# Fitting a minibinder to an HD superfamily hydrolase

The binder covers a surface of helices and loops on a putative HD superfamily hydrolase from Thermosporothrix. This surface mixes charged side chains with small polar groups and exposed aromatic and aliphatic ones.

Target sequence: MADIERLHNIIGFLETIDQFKTRYRAAYLTNSDRHENDAEHTWHMAMFALLLHQELSTPVDLEHTLKLILTHDLVEIYAGDTFAHDAEGHRDKQAREEAAAHTLFSRVPEDIGEELYQWWREFEEGQTPEAQFARAMDRLQAFAQNIFARGRLWQERQVSETTSRAYNEPVMQFDPAIASAYELLYRRARAERLWPEIE

Starting binder, a helical protein of 79 residues: HLSLEDFSPEERVEIEEKLQVIKKALDSGTSEAIDALAQAVIDEDNDPQAQKKFGVALEGLTPEQLKKLKYFKDGIRDQ

Backbone model:
């Protein structure tokens, strides 16, 4: 009976996080008017990590990295809704995400919730090798996706080359192979003229 | 929650400058104004003190301006 109640709570949480599949990002899918959702972004991040982890100069625990990736954005289920209702903007971003994390991860059994919270915290703090790699995969996937989508987001939202580089380059510098992968994509974006022209 | 009174005179100038950067980008939409706002958003994401100052600057915005700012921030963060 205790195991059944625990399973019931886990299934309830899995039903809650189904919302991840219908939370849309500003980025577009390749050759599509449809926006990427949070689950698609996360899945693609995991594929980047899976295919790139062996290129790192400093080894990472891949299983641990994937746990960080799977959990890192789950707070957006609540934090986005809270921000929209909080019109005055009196709470800072960190406080809102912390409250969302607490609310969301309290919906599973306590031992599981504590692990999810710690993985979220580790990703946010960005100090471990696994977190540095996961954060780089987050930015590299998003950067690559914008290139695959022919710079449509960058054109529509007026994201300049300068802004794009300032946002993305620093998180790539922890590892030379990752920095090189970023520069390959960067050169492609320039060659294809994907950023808005400055007039 | 923090207010202008919690900051030094020098920091209050900084906060007012951020508010004007936000307003200029939302009003004019010039490339330069948009880039300045984008840099402020990046700074907010990277520095807790910048985040606090940005938060106080937002108190000078209308709900409509906050909605536009959210749209802009989503574009920066999802790039």
């Amino acid at each position: 009976m205790a195991d059944i109640e625990r399973l019931h709570n886990i299934i309830g949480f899995l039903e809650t996080i189904d919302q991840f599949k219908t939370r849309y990002r500003a980025a577009y899918l390749t050759n599509s008017d449809r926006h990427e959702n949070d689950a698609e972004h996360t899945w693609h991040m995991a594929m980047f990590a899976l295919l790139l982890h062996q290129e790192l100069s400093t080894p990472v625990d891949l299983e641990h990295t994937l746990k960080l990736i799977l959990t890192h954005d789950l707070v957006e289920i609540y934090a986005g809704d809270t921000f929209a209702h909080d019109a005055e903007g009196h709470r800072d971003k960190q406080a809102r995400e912390e409250a969302a994390a607490h609310t969301l991860f309290s919906r599973v059994p306590e031992d599981i919730g504590e692990e999810l919270y710690q993985w979220w915290r580790e990703f946010e703090e960005g100090q471990t090798p696994e977190a540095q790699f996961a954060r780089a995969m987050d930015r590299l996937q998003a950067f690559a996706q914008n290139i695959f989508a022919r710079g449509r987001l960058w054109q529509e939202r007026q994201v300049s080359e300068t802004t794009s580089r300032a946002y993305n380059e620093p998180v790539m510098q922890f590892d030379p192979a990752i920095a090189s992968a970023y520069e390959l994509l960067y050169r492609r974006a320039r060659a294809e003229r994907l950023w808005p022209e400055i007039e | 929650h923090l207010s202008l009174e919690d900051f030094s005179p020098e920091e209050r100038v900084e906060i007012e400058e951020k508010l004007q950067v936000i307003k200029k980008a939302l009003d004019s939409g010039t490339s330069e104004a948009i880039d300045a706002l984008a840099q402020a958003v990046i700074d907010e994401d990277n520095d807790p003190q910048a985040q606090k100052k940005f938060g106080v600057a937002l108190e000078g915005l209308t709900p409509e301006q906050l909605k536009k700012l959210k749209y802009f921030k989503d574009g920066i963060r999802d790039q």

All structures and changes in binding described here are computed predictions, not experimental observations. Each mutant is made from, and compared with, the best design so far, called the reference. Mutated positions always belong to the binder.

## 1. Positions 58 and 71

Changing L to I at position 58 and Y to M at position 71 greatly decreases predicted affinity. In the reference, binder L58 has no steady contact, whereas Y71, on helix 4, packs against and hydrogen-bonds to target R157. Losing the ring and hydroxyl may explain the drop, but the mutant cannot be placed reliably on the target.

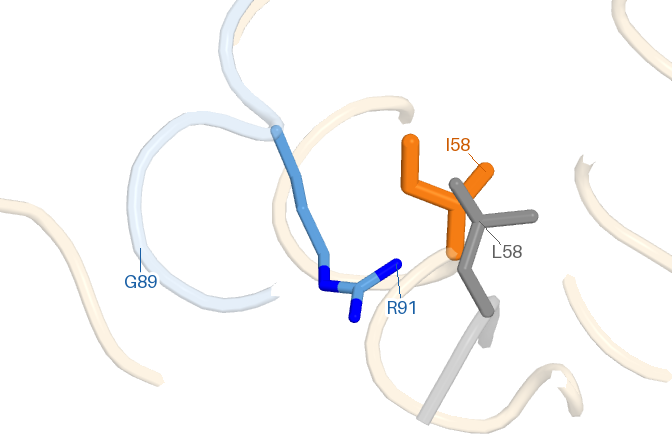
L to I at position 58 with target G89 and R91; close-ups show the old side chain gray, the new one orange and target residues blue. The close-ups each come from a single predicted structure, whose polar contacts are dashed; some don't hold up in repeat predictions, and the text doesn't count them.

## 2. Positions 35, 66, 77 and 78

This mutant combines D to Y at position 35, L to Y at 66, R to Y at 77 and D to W at 78. Predicted affinity decreases sharply, and no dependable binding mode emerges. In the reference, binder D35 hydrogen-bonds to target S160 and T163, and binder D78 forms a salt bridge with target R25. Bulky neutral rings are probably poor substitutes for these carboxylates, though the other mutations may contribute.

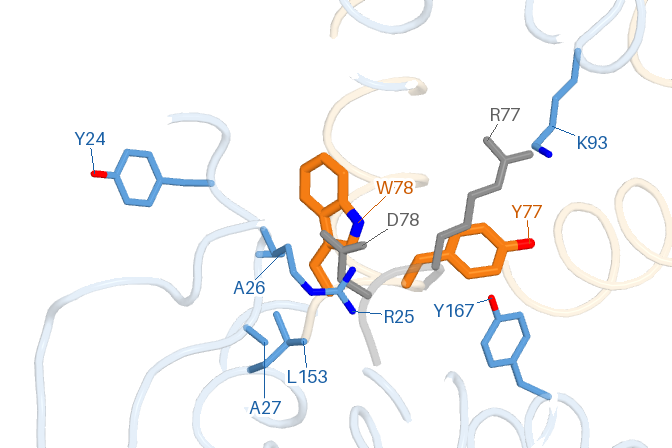
D to W at position 78 and R to Y at 77, overlaid on the reference pose, with target R25, A26, K93 and Y167.

## 3. Positions 70 and 75

With K to V at position 70 and G to E at 75, predicted affinity decreases greatly. Binder K70 has no steady partner, while G75 lightly brushes target A26, L153, R157 and V159. A long, charged glutamate may not fit this partly nonpolar space, although the mutant's placement is uncertain.

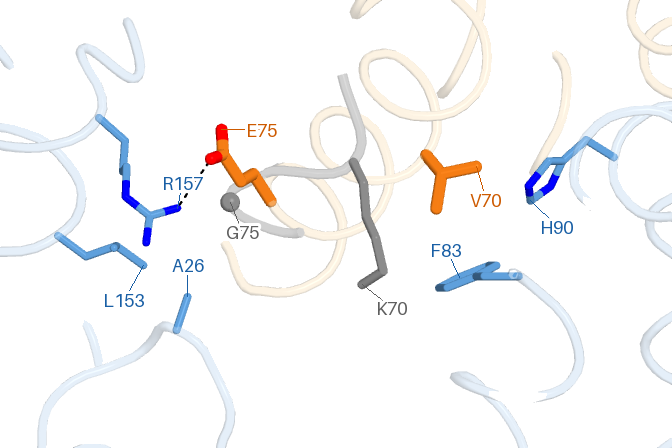
K to V at position 70 and G to E at 75, with target A26, F83, L153 and R157.

## 4. Positions 59 and 79

Mutating E to A at position 59 and Q to I at 79 decreases predicted affinity. Binder E59 makes no lasting contact, but the terminal Q79 lies against target S164 and Y167 and hydrogen-bonds through its backbone to target N146. Branched, nonpolar isoleucine may suit these polar neighbours less well; no reliable complex is available to check this.

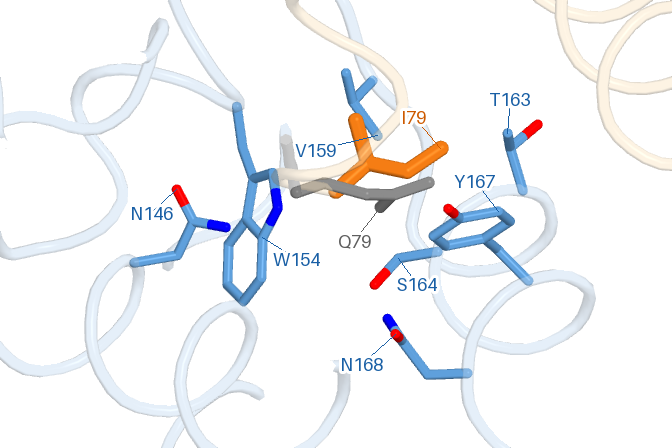
Q to I at position 79, with target N146, S164 and Y167.

## 5. Positions 31, 35, 58 and 78

The mutations are S to D at position 31, D to T at 35, L to D at 58 and D to E at 78. A large decrease in predicted affinity follows, with the binding mode unresolved. Of these binder residues, only D35 and D78 have steady contacts in the reference. Glutamate keeps the charge at 78, but its extra length could disturb bonding to target R25 and the A26 backbone.

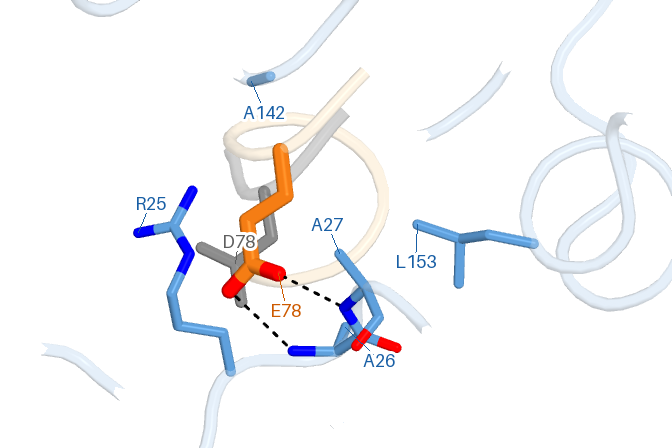
D to E at position 78, with target R25, A26 and A27.

## 6. Positions 71 and 72

Pairing Y to K at position 71 with F to Y at 72 decreases predicted affinity steeply. In the reference, binder F72 only grazes target R157, which binder Y71 engages closely. The mutant's contacts are uncertain, but lysine would replace an aromatic partner for that arginine with a potentially repulsive positive charge.

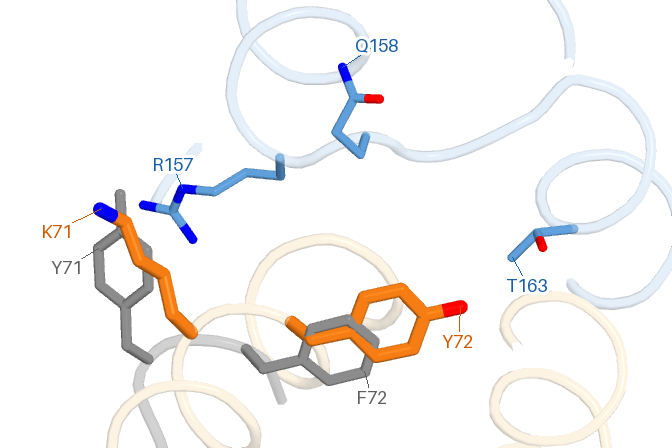
Y to K at position 71 and F to Y at 72, with target R157, Q158 and T163.

## 7. Positions 51 and 76

After Q to N at position 51 and I to M at 76, predicted affinity decreases. In the reference, binder Q51 rests on target D92 and K93, and binder I76 on target Y167. Flexible methionine may pack less snugly than isoleucine, but without a trustworthy structure the cause stays open.

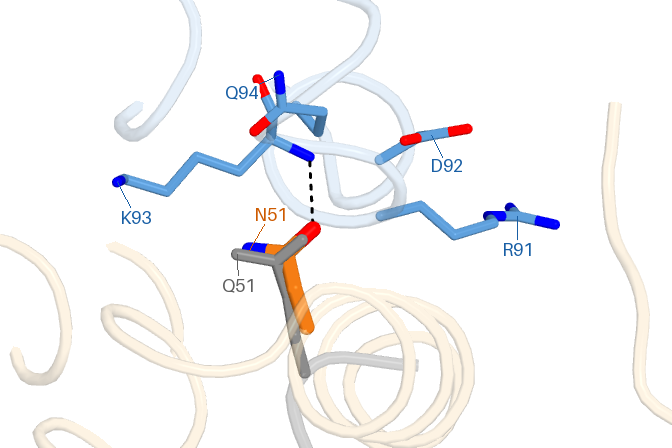
Q to N at position 51, with target D92 and K93.

## 8. Positions 39, 71, 77 and 78

Here Q to D at position 39 joins Y to F at 71, R to W at 77 and D to E at 78. Predicted affinity decreases greatly, and the binder finds no convincing placement. It gives up the tyrosine hydroxyl near target R157, replaces the arginine lying against target K93, and lengthens the acid paired with target R25. Any of these could be responsible.

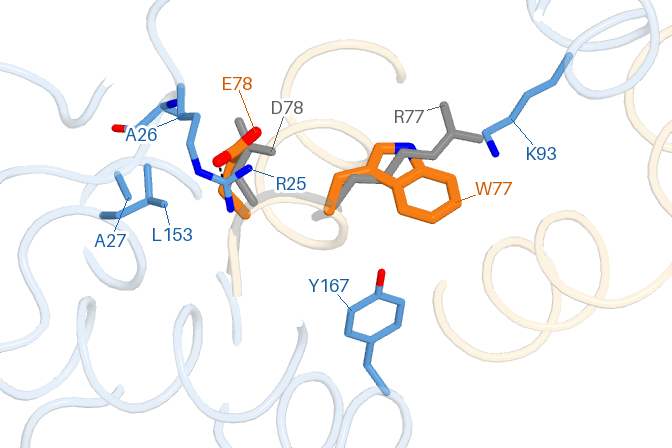
D to E at position 78 and R to W at 77, with target R25, A26, K93 and Y167.

## 9. Positions 34 and 51

Changing I to M at position 34 and Q to F at 51 increases predicted affinity, and this mutant becomes the reference. Binder M34 packs against target Q158, as isoleucine does. On helix 3, F51 keeps contact with target K93 and exchanges D92 for H90; its ring plausibly suits the histidine ring and the lysine's hydrocarbon stem. Elsewhere, binder K70 and F72 gain packing against target H85 and R157, respectively, while binder R77 leaves target K93. Neither mutation can take sole credit.

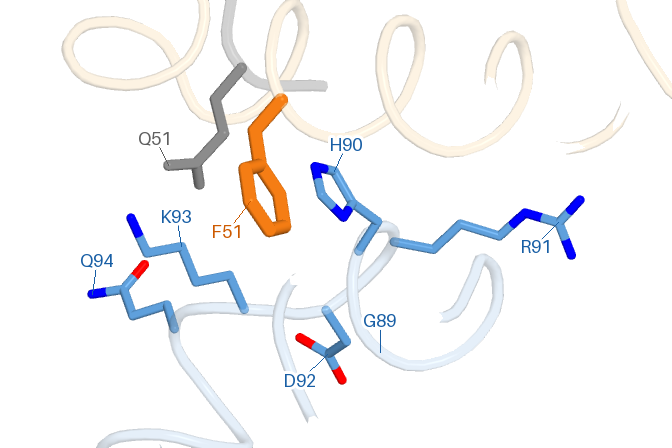
Q to F at position 51, with target H90, D92 and K93.

## 10. Positions 29 and 76

With G to A at position 29 and I to V at 76, predicted affinity decreases. The binder loop loses the backbone hydrogen bond from G29 to target Q158, perhaps because alanine restricts its shape. Residue 76 only skims target V159 and Y167 in either form. Binder K70 and F72 also lose their recently gained packing, although binder Q79 adds a hydrogen bond to target S164.

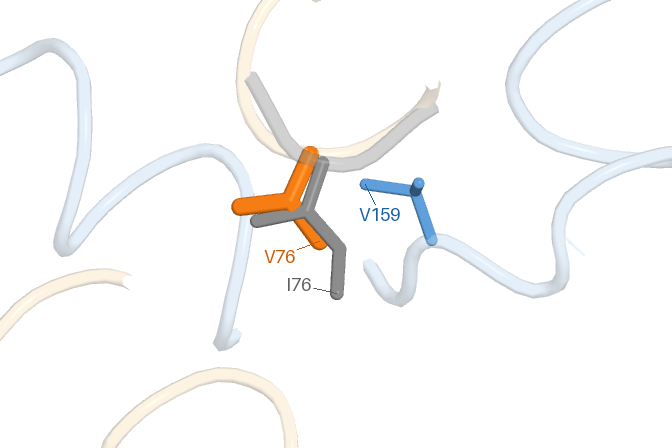
I to V at position 76, with target V159.

## 11. Positions 28 and 31

Mutating S to T at position 28 and S to Q at 31 increases predicted affinity, so both are carried forward. Residue 28 has no steady contact before or after. Unlike serine, the longer Q31 reaches target Q158 and S160 and hydrogen-bonds to the Q158 backbone, a likely source of the gain. Meanwhile, target D81 loses both a salt bridge with binder K70 and an unfavorable closeness to binder D74.

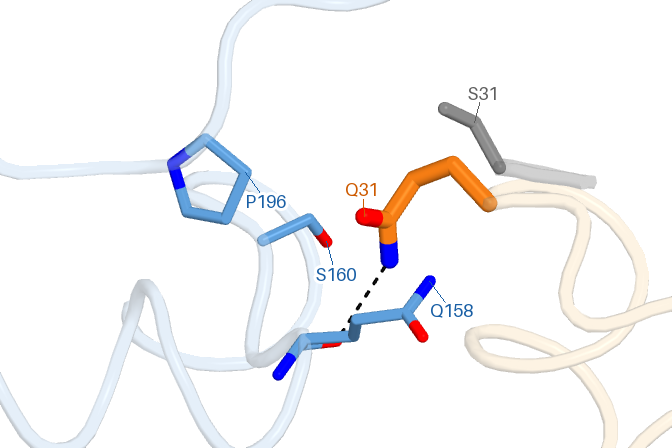
S to Q at position 31, with target Q158, S160 and P196.

## 12. Positions 38, 58, 72 and 75

This mutant combines A to G at position 38, L to A at 58, F to Y at 72 and G to A at 75. Predicted affinity increases, and all four enter the reference. Binder A75 now packs against target L153 and R157, suggesting that a methyl group fills a small gap. The other three positions lose packing: 38 against target T163, 58 against A87 and H90, and 72 against R157.

Contacts along helix 2 also shift. Binder Q31 trades its Q158 hydrogen bond and S160 packing for target I198, binder M34 leaves Q158, and binder D35 and I42 gain packing on target T162 and A166, respectively. The benefit may come from this overall resettling.

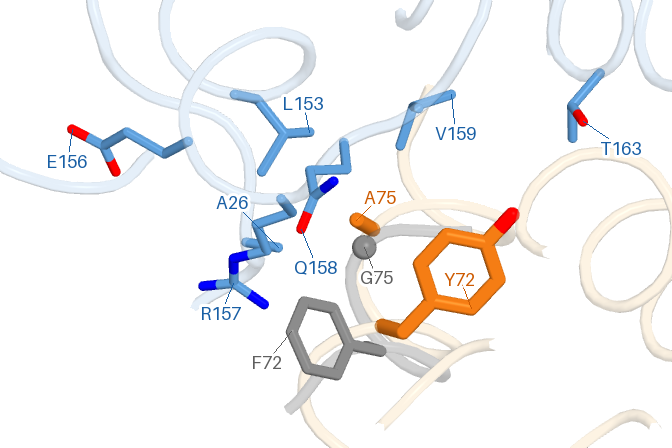
G to A at position 75 and F to Y at 72, with target L153, R157, V159 and T163.

## 13. Positions 30, 66, 71 and 75

The mutations are T to I at position 30, L to F at 66, Y to A at 71 and A to H at 75. They greatly decrease predicted affinity and leave the complex poorly defined. Binder T30 and L66 make only glancing contacts in the reference. More probably, the loss comes from removing the ring against target R157, or from crowding histidine against target L153 and R157.

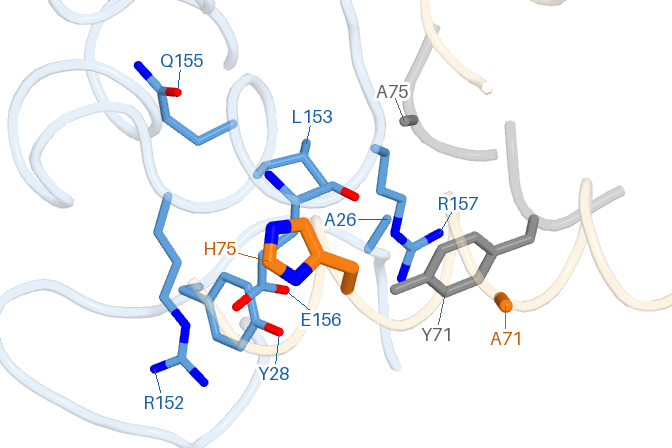
A to H at position 75 and Y to A at 71, overlaid on the reference pose, with target A26, L153 and R157.

## 14. Positions 38 and 42

Pairing G to L at position 38 with I to Y at 42 brings a large decrease in predicted affinity. Binder L38 gains packing against target V159 and T163, while Y42 keeps target Y167 but loses A166. Earlier contacts with target R157 and Q158 return, yet binder Q31, A75 and D35 lose their packing on target I198, L153 and T162, respectively. The larger side chains may prop helix 2 out of its preferred position, so added local contact need not mean a better fit.

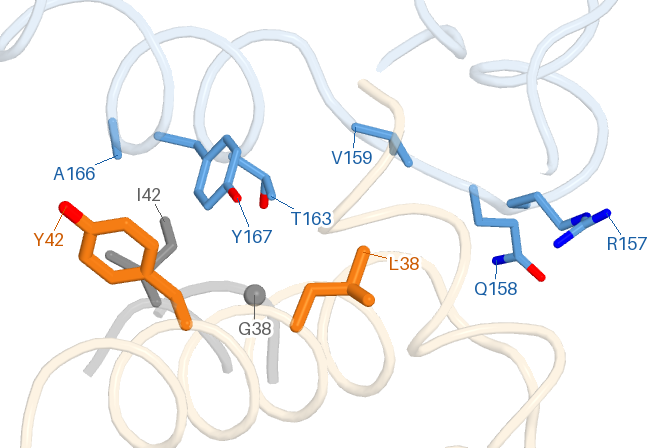
I to Y at position 42 and G to L at 38, with target V159, T163, A166 and Y167.

## 15. Positions 31 and 51

After Q to R at position 31 and F to D at 51, predicted affinity is essentially unchanged, and the reference stays. Binder R31 retains the packing against target I198. Binder D51 exchanges packing on target K93 for a hydrogen bond to its backbone, but also presses against the like-charged target D92. These effects may cancel.

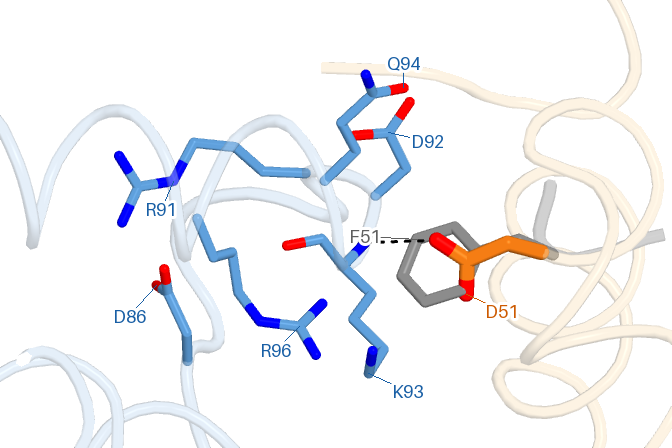
F to D at position 51, with target D92 and K93.

## What this target favors

The best design is mutant 12, which includes the mutations of mutants 9 and 11 and has far higher predicted affinity than the starting binder.

Final sequence: HLSLEDFSPEERVEIEEKLQVIKKALDTGTQEAMDALGQAVIDEDNDPQAFKKFGVAAEGLTPEQLKKLKYYKDAIRDQ

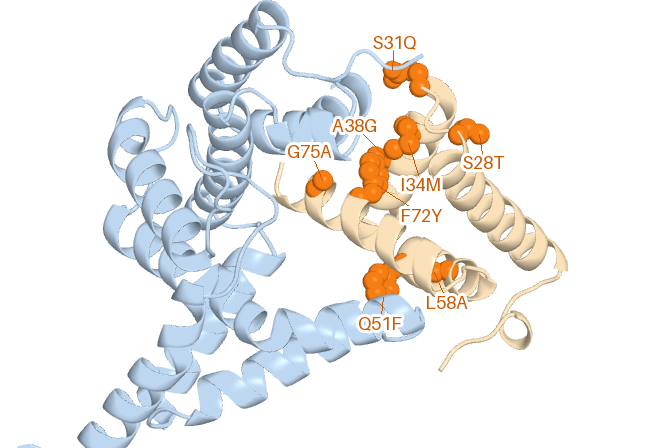
The final complex, with the target pale blue, the binder pale orange and side chains that differ from the start as orange spheres.

On helix 4, the predictions favor tyrosine at 71 against target R157, a small alanine at 75 against L153 and R157, and isoleucine at 76 against V159 and Y167. At the chain's end, they favor aspartate at 78 for target R25 and the A26 backbone, and glutamine at 79, which packs on target W154 and hydrogen-bonds to S164 and N168.

On helix 2, they favor a long polar side chain at 31 reaching target I198, aspartate at 35 for S160, little bulk at 38, and isoleucine at 42 against A166 and Y167. Binder D45, never varied, forms salt bridges with target K93 and R139. On helix 3, binder E59 hydrogen-bonds to target H90, and position 51 appears to accept either packing or hydrogen bonding with target K93.

The predictions disfavor replacing binder Y71, D35 or D78, even conservatively, and placing large side chains at 38, 42 or 75. Because every mutant changes several residues, these single-position preferences remain inferences.